User: The target is a bacterial 6-phospho 3-hexuloisomerase.

Target sequence: METSQYLSEVIKELQFVPQLISDTESEQLIHSIAAANKVFVAGAGRSGFMIRSLAMRLMHMGIQAYVVGETVTPGLSEGDLLIIGSGSGETKSLASMADKAKKLGASLALLTTSPESTIGKLADIIVKLPGAPKDPSNKNYQTIQPMGSLFEQTLLLYGDALVLRTMKLRKLTSESMYGQHANLE

Starting minibinder: DRARIWEMARIARRALERGRPPAAIAYFRDHLSDENVPLWRVFVRMYRRKFSPAELAALDAILRRR

Folding the sequences together gives this model.
Amino acid sequence: METSQYLSEVIKELQFVPQLISDTESEQLIHSIAAANKVFVAGAGRSGFMIRSLAMRLMHMGIQAYVVGETVTPGLSEGDLLIIGSGSGETKSLASMADKAKKLGASLALLTTSPESTIGKLADIIVKLPGAPKDPSNKNYQTIQPMGSLFEQTLLLYGDALVLRTMKLRKLTSESMYGQHANLE
Amino acid sequence: DRARIWEMARIARRALERGRPPAAIAYFRDHLSDENVPLWRVFVRMYRRKFSPAELAALDAILRRR
């Protein structure tokens, strides 16, 4: 099988994702982003890369969005939102971060395959995403991909879809987003 | 209408930052609609510590009428 054929198989796996996304959970997340003073994102490994891409798009829309652990990151406080992307919901550093966020009075959102996880039990908002490597509850959702690749791809594409929905709600276009920042480049 | 949800949240948040929960409640009451109830439910949950118990009860009463 050539690279293009493997890409075809990856796309076929992703075609089932939209049917498994809750619009109710997604709207709850969007409203939490709208209400928040500042939005912070965190994730580990490739999930961290994917959630950082969401933070960048939020910033393009004029939202105060930050990645936890960057040098110029303000403190998290009450009225802020921490969004964690974690397939397992069990990563120890993310669980510690989630607990600290809750103790500071911030809101916690989790994008995960495992709502009943350690982080899931702390979260105020959960968006369940498919893509668990070993999800016995979805026998039609098999993957040829290693590790959490399907979840990570879903996290990226879900973030892009969330941005499109947010742009619609705010009546933004790609042109208006560029116009807000074009004179600095 | 829907484009206003971010502006509404920002205005109400500003009132809370200035230590004026009654101003946020008044703004909330004046701009509540069936379309924006979900935003206001999230807002009240997120900022619950900025309101007194009586103020939270008033907000709950307003939201229940929708």
């Amino acid at each position: 099988m050539e690279t293009s054929q493997y890409l075809s198989e990856v796309i076929k796996e992703l075609q089932f994702v939209p049917q498994l996304i809750s619009d109710t959970e997604s709207e709850q997340l969007i409203h939490s982003i709208a209400a928040a003073n500042k939005v912070f994102v965190a994730g580990a490994g490739r999930s961290g890369f994917m959630i950082r891409s969401l933070a960048m798009r939020l910033m393009h829309m004029g939202i105060q969005a930050y990645v936890v652990g960057e040098t110029v990151t303000p403190g998290l406080s009450e009225g802020d939102l921490l969004i964690i992307g974690s397939g397992s919901g069990e990563t120890k550093s993310l669980a510690s971060m989630a607990d600290k966020a809750k103790k500071l009075g911030a809101s916690l959102a989790l994008l995960t395959t495992s709502p009943e996880s350690t982080i899931g039990k702390l979260a105020d908002i959960i968006v369940k995403l498919p893509g668990a490597p070993k999800d016995p509850s979805n026998k039609n959702y098999q993957t040829i991909q290693p590790m959490g690749s399907l979840f990570e791809q879903t996290l990226l594409l879900y973030g892009d879809a969330l941005v499109l929905r947010t742009m619609k709600l705010r009546k933004l276009t790609s042109e208006s987003m560029y116009g807000q920042h074009a004179n600095l480049e | 209408d829907r484009a206003r949800i971010w502006e509404m949240a920002r205005i109400a948040r500003r009132a809370l930052e200035r230590g004026r929960p009654p101003a946020a409640i008044a703004y909330f009451r004046d701009h509540l609609s069936d379309e924006n109830v979900p935003l206001w439910r999230v807002f009240v949950r997120m900022y619950r510590r900025k309101f007194s118990p009586a103020e939270l009860a008033a907000l709950d009463a307003i939201l229940r009428r929708r």

Reply: All structures and binding outcomes here are computed predictions, with no experiment behind them.

User: What does E17D/F43L do to the binder?

Reply: It is predicted to weaken binding, so the starting design remains the incumbent. Binder E17 in helix 1 grazes target N37, and F43 in helix 3 grazes target A35. With both side chains smaller, the binder has no reliable placement. These light contacts may matter, but neither change can be singled out.

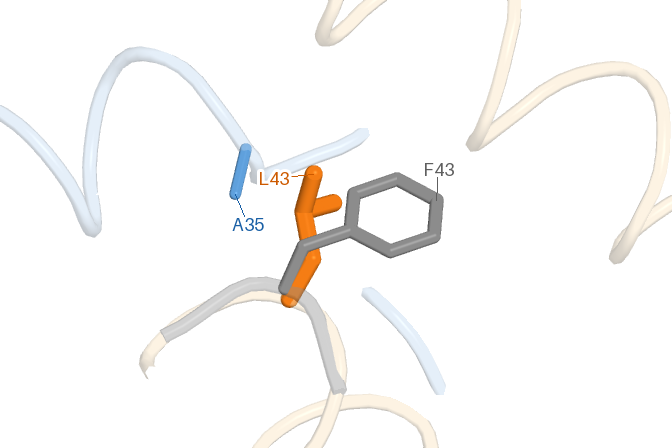
F43L is shown beside target A35, with the old side chain gray, the new one orange and the target blue. Dashes in these pictures mark polar contacts in a single prediction; a bond that most other predictions lack is treated as absent in the text.

User: What about V42T?

Reply: Predicted binding is about the same, and the change is not kept. In helix 3, threonine rests against target H31 and S32 just as valine does. The two have similar branched shapes, and these polar neighbours seem to tolerate a hydroxyl.

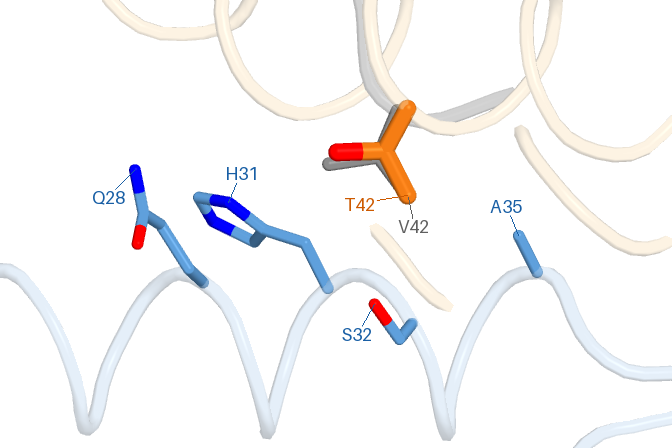
V42T is shown with target Q28, H31, S32 and A35.

User: And F28L?

Reply: This also leaves predicted binding essentially unchanged, so the incumbent stays. The position lies in binder helix 2, where neither side chain makes lasting contact with the target.

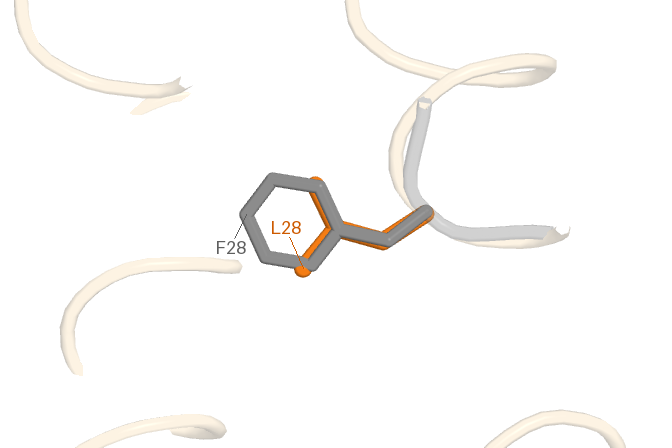
F28L is shown with the old binder laid onto the new pose and no target residue close enough to draw.

User: How does A3L/W6Q fare?

Reply: It is predicted to weaken binding greatly and is dropped. Binder A3, in the opening loop, only brushes target L169 and K171, but W6 in helix 1 nestles against target I30, I33, A34, I63, T166 and R170. The new design cannot be placed with confidence. Trading an aromatic ring for a polar amide on this largely hydrophobic patch is the likely cause, though A3L may contribute.

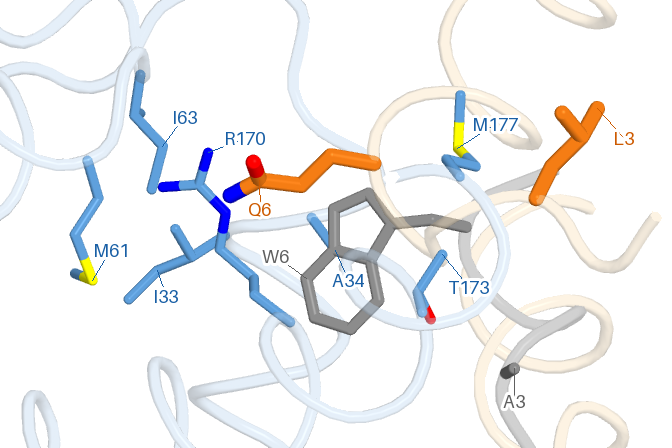
W6Q and A3L are shown with target residues including I33, A34, I63 and R170.

User: What happens with L39F?

Reply: L39F is predicted to strengthen binding, and this design becomes the incumbent. Leucine in helix 3 meets only target H31, while phenylalanine also reaches target A35. The broader ring probably covers this face of the target helix better. Binder I5 now settles against target A34, and binder F43 against target A35, although binder R48 comes near the similarly charged target K102.

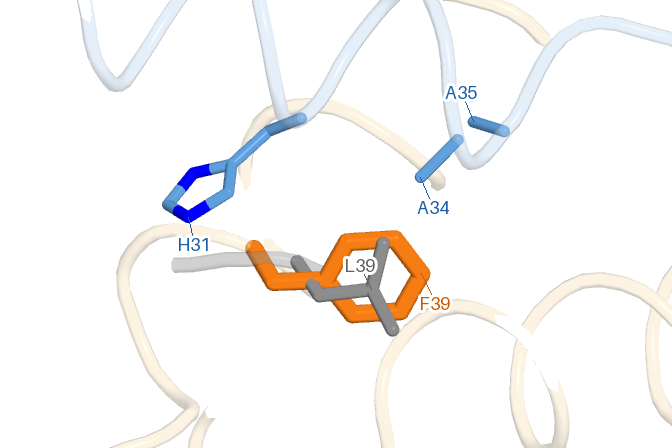
L39F is shown with target H31, A34 and A35.

User: Building on that, what does W6Y/R48Y do?

Reply: The pair is predicted to weaken binding, so neither is kept. In the incumbent, W6 touches target A34, T166 and R170; tyrosine retains these and adds target I63. In helix 3, Y48 removes the charge near target K102 but finds no steady partner. Binder A3 gains a backbone hydrogen bond with target L169 and binder F39 reaches target A34, while binder K50 loses target E78. These mostly favourable shifts do not explain the result.

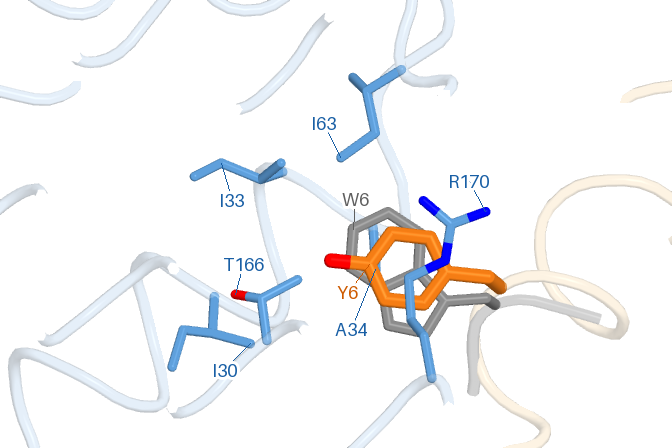
W6Y is shown with target I30, I33, A34, I63, T166 and R170.

User: What about R4D/W6F?

Reply: Together they are predicted to strengthen binding, and both join L39F in the incumbent. F6 keeps the tryptophan's contacts and adds target I30, I33 and I63, suggesting that a compact, nonpolar ring fits this patch well. Binder R4 in the opening loop has no steady contact, whereas D4 skims target L169 and R170, where a negative charge may help.

Binder I5 also gains target H31. Two like-charge pairings disappear, binder R2 with target R165 and binder R48 with target K102, as does the salt bridge from R2 to target E27. The credit cannot be divided between the changes.

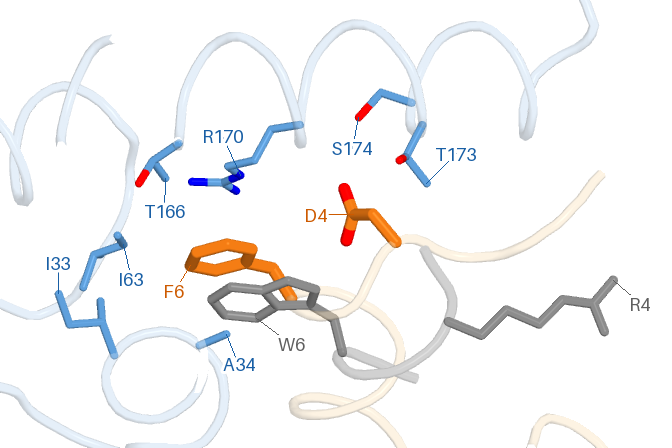
W6F and R4D are shown with target residues including I33, A34, I63, T166 and R170.

User: How does D4S/F43Y compare?

Reply: Binding is predicted to weaken, and the incumbent stands. Binder S4 still grazes target L169 but no longer target R170. Y43 only brushes target A35, where F43 sits snugly, and binder F6 loses target I63. Removing the negative charge, adding a hydroxyl to a hydrophobic contact, or both could be responsible.

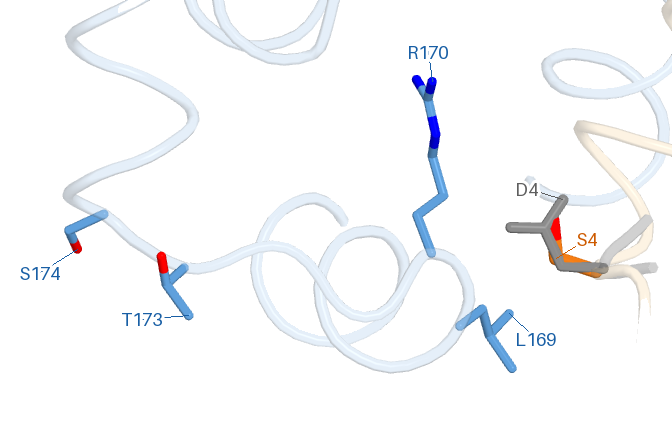
D4S is shown with target L169, R170, T173 and S174.

User: And R2A/Y47F?

Reply: No real shift in binding is predicted, so the pair is set aside. Neither R2 nor A2 in the opening loop holds onto the target. In helix 3, Y47 hydrogen-bonds to the backbone of target A35 and G79; phenylalanine loses those bonds but still lies against both residues. The hydroxyl therefore seems dispensable here.

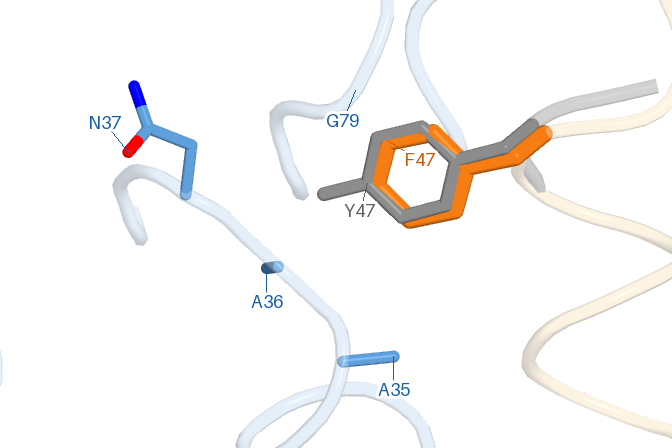
Y47F is shown with target A35, A36, N37 and G79.

User: What comes of V42A/R49Y?

Reply: This design is predicted to weaken binding sharply and is discarded. In the incumbent's helix 3, V42 leans on target H31 and S32, and R49 on target E78. After the changes, no dependable binding arrangement emerges. Alanine may leave a gap, and tyrosine removes a positive charge beside a glutamate, but their effects are not separated.

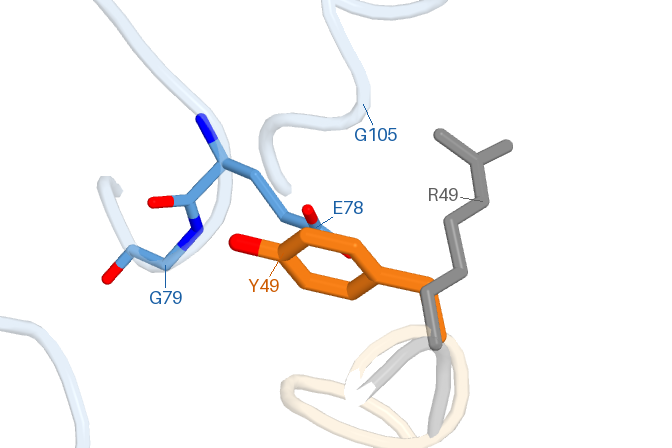
R49Y is shown near target E78, G79 and G105, with the variant laid onto the earlier design's pose.

User: What about V42T/Y47H?

Reply: The combination is predicted to strengthen binding, and both changes enter the incumbent. T42 retains target H31 and S32. H47 keeps the hydrogen bond to the backbone of target A35 and still touches target G79, but gives up the bond to G79 and the packing against A35. Binder R13 also loses its bond to the backbone of target A35.

The contacts do not account for the gain. V42T alone is neutral in the starting design, which hints that the smaller, polar histidine suits this spot, but Y47H is not tested by itself.

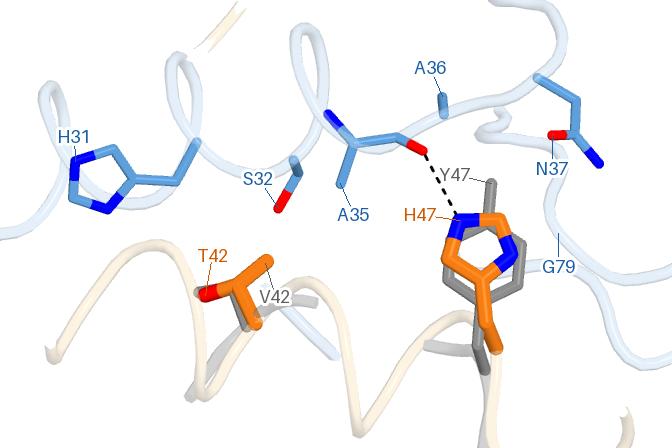
Y47H and V42T are shown with target H31, S32, A35, A36, N37 and G79.

User: How does R20D/R66F do?

Reply: Predicted binding holds level, and the incumbent is retained. Both positions lie in binder loops and lack steady target contacts before and after, which probably explains why such different chemistry matters so little.

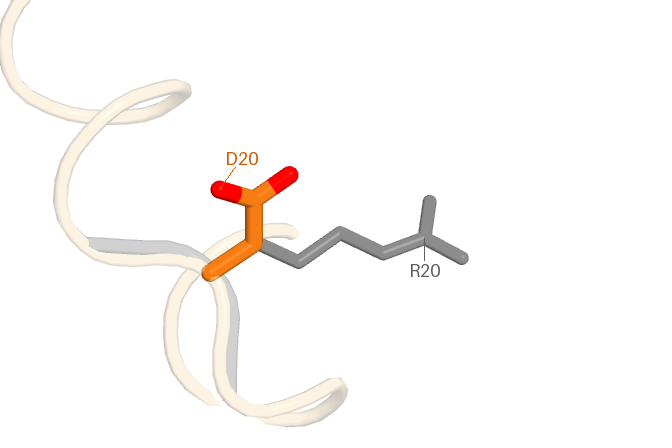
R20D is shown with no target residue close enough to draw.

User: And R2K/P38G?

Reply: They are predicted neither to strengthen nor to weaken binding appreciably, and are not kept. Binder K2, like R2, finds no stable partner. In helix 3, G38 skims target H31 as proline does. Binder F39 gains a backbone hydrogen bond to target H31 and contact with target A34, without evident benefit.

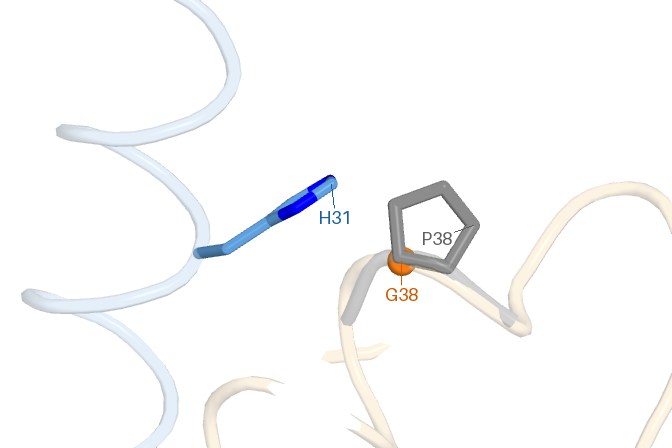
P38G is shown beside target H31.

User: What does A15Y do?

Reply: It makes little difference to predicted binding, so alanine stays. Neither residue at this helix 1 position engages the target, and the added ring apparently has nothing there to rest against.

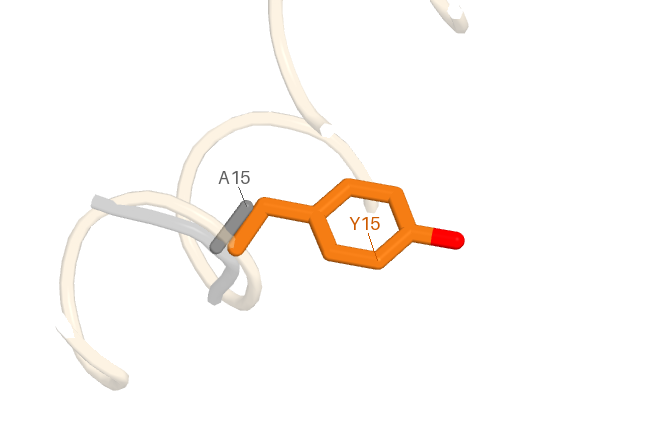
A15Y is shown with no target residue near enough to include.

User: What about A9G/A58E?

Reply: The prediction is much the same as for the incumbent, which remains. In helix 1, A9 lightly touches target A34 and A35, and glycine keeps only the former. Binder position 58 in helix 4 stays out of the interface, while binder F39 picks up target A34. The lost methyl group seems to contribute little.

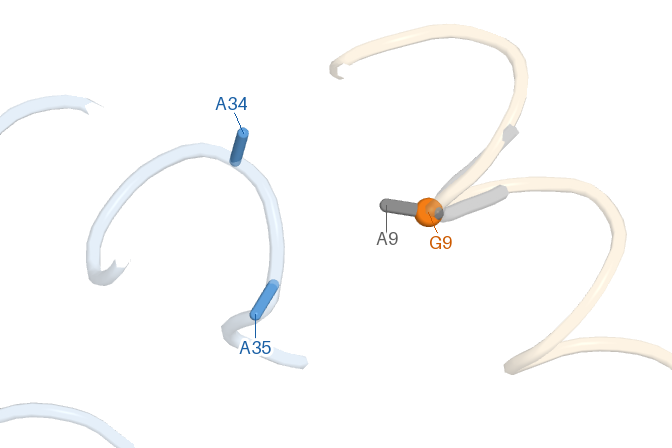
A9G is shown with target A34 and A35.

User: How does M8L/P38G fare?

Reply: Binding is predicted to stay about level, and neither change is carried forward. Binder position 8 in helix 1 has no lasting target contact with either side chain. G38 again brushes target H31, and binder F39 again reaches target A34 to no clear effect.

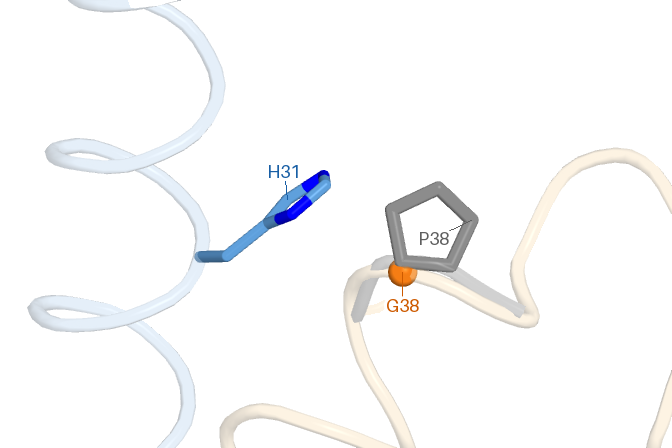
P38G is shown next to target H31.

User: And I5K/R49Y?

Reply: These are predicted to weaken binding severely, so the incumbent holds. I5 in helix 1 covers target H31 and A34, while lysine keeps only H31. Binder R49 forms a salt bridge with target E78. Tyrosine loses it, despite hydrogen-bonding to target N37 and the E78 backbone and lying against target E78 and G79. Binder F39 also loses target A35, and binder H47 loses target G79.

Both designs containing R49Y fare very poorly, suggesting that the charge matters, but each also alters a hydrophobic contact elsewhere.

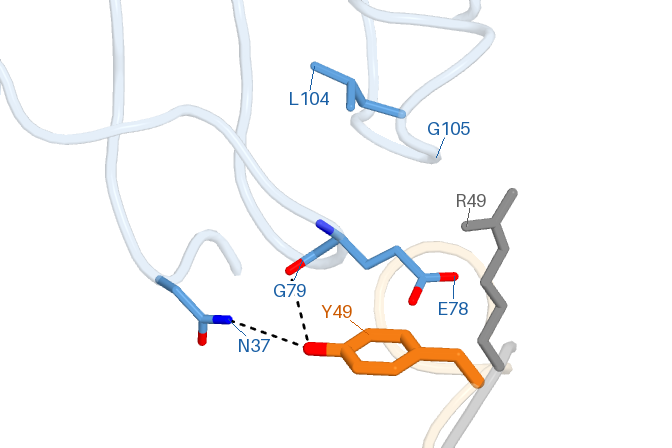
R49Y is shown with target N37, E78, G79, L104 and G105.

User: Which design is best overall?

Reply: The incumbent, carrying R4D/W6F/L39F/V42T/Y47H. Together these changes are predicted to strengthen binding greatly over the start, and the interface is modelled with confidence.

Final sequence: DRADIFEMARIARRALERGRPPAAIAYFRDHLSDENVPFWRTFVRMHRRKFSPAELAALDAILRRR

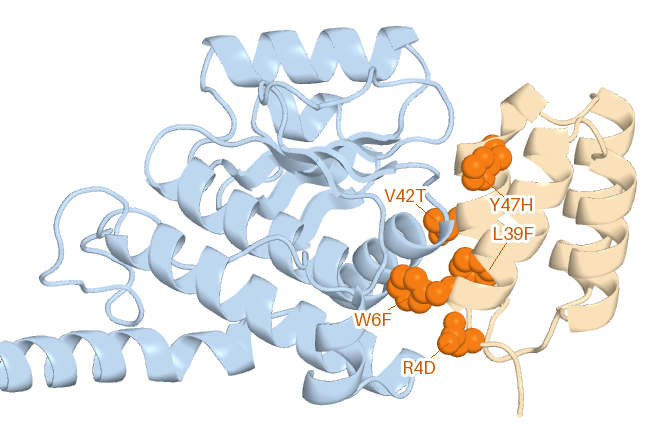
The whole final complex is shown with the target pale blue, the binder pale orange and the side chains that differ from the start as orange spheres.

User: What does this target want from a binder?

Reply: The predictions favour hydrophobic coverage of the target helix from I30 to A35, supplied by binder helices 1 and 3. At binder position 6, they favour a nonpolar ring, with phenylalanine contacting target I30, I33, A34, I63, T166 and R170. Binder I5, F39 and F43 together cover target H31, A34 and A35, and L39F is the only gain traced to a single change. Binder position 42 takes a small branched residue, valine or threonine, against target H31 and S32.

Around this core, the favoured design has polar side chains: D4 beside target R170, H47 bonding to the backbone of target A35, and R49 pairing with target E78. Binder R13 bonds to the backbone of target A34, and binder M46 rests on target S32, A35, A36 and S107, though neither is varied.

The predictions suggest avoiding glutamine or tyrosine at binder position 6, lysine at 5, alanine at 42, leucine or tyrosine at 43, and loss of charge at 4 or 49. Each warning comes from paired changes and so remains an inference. Changes confined to positions with little or no target contact offer no predicted gain.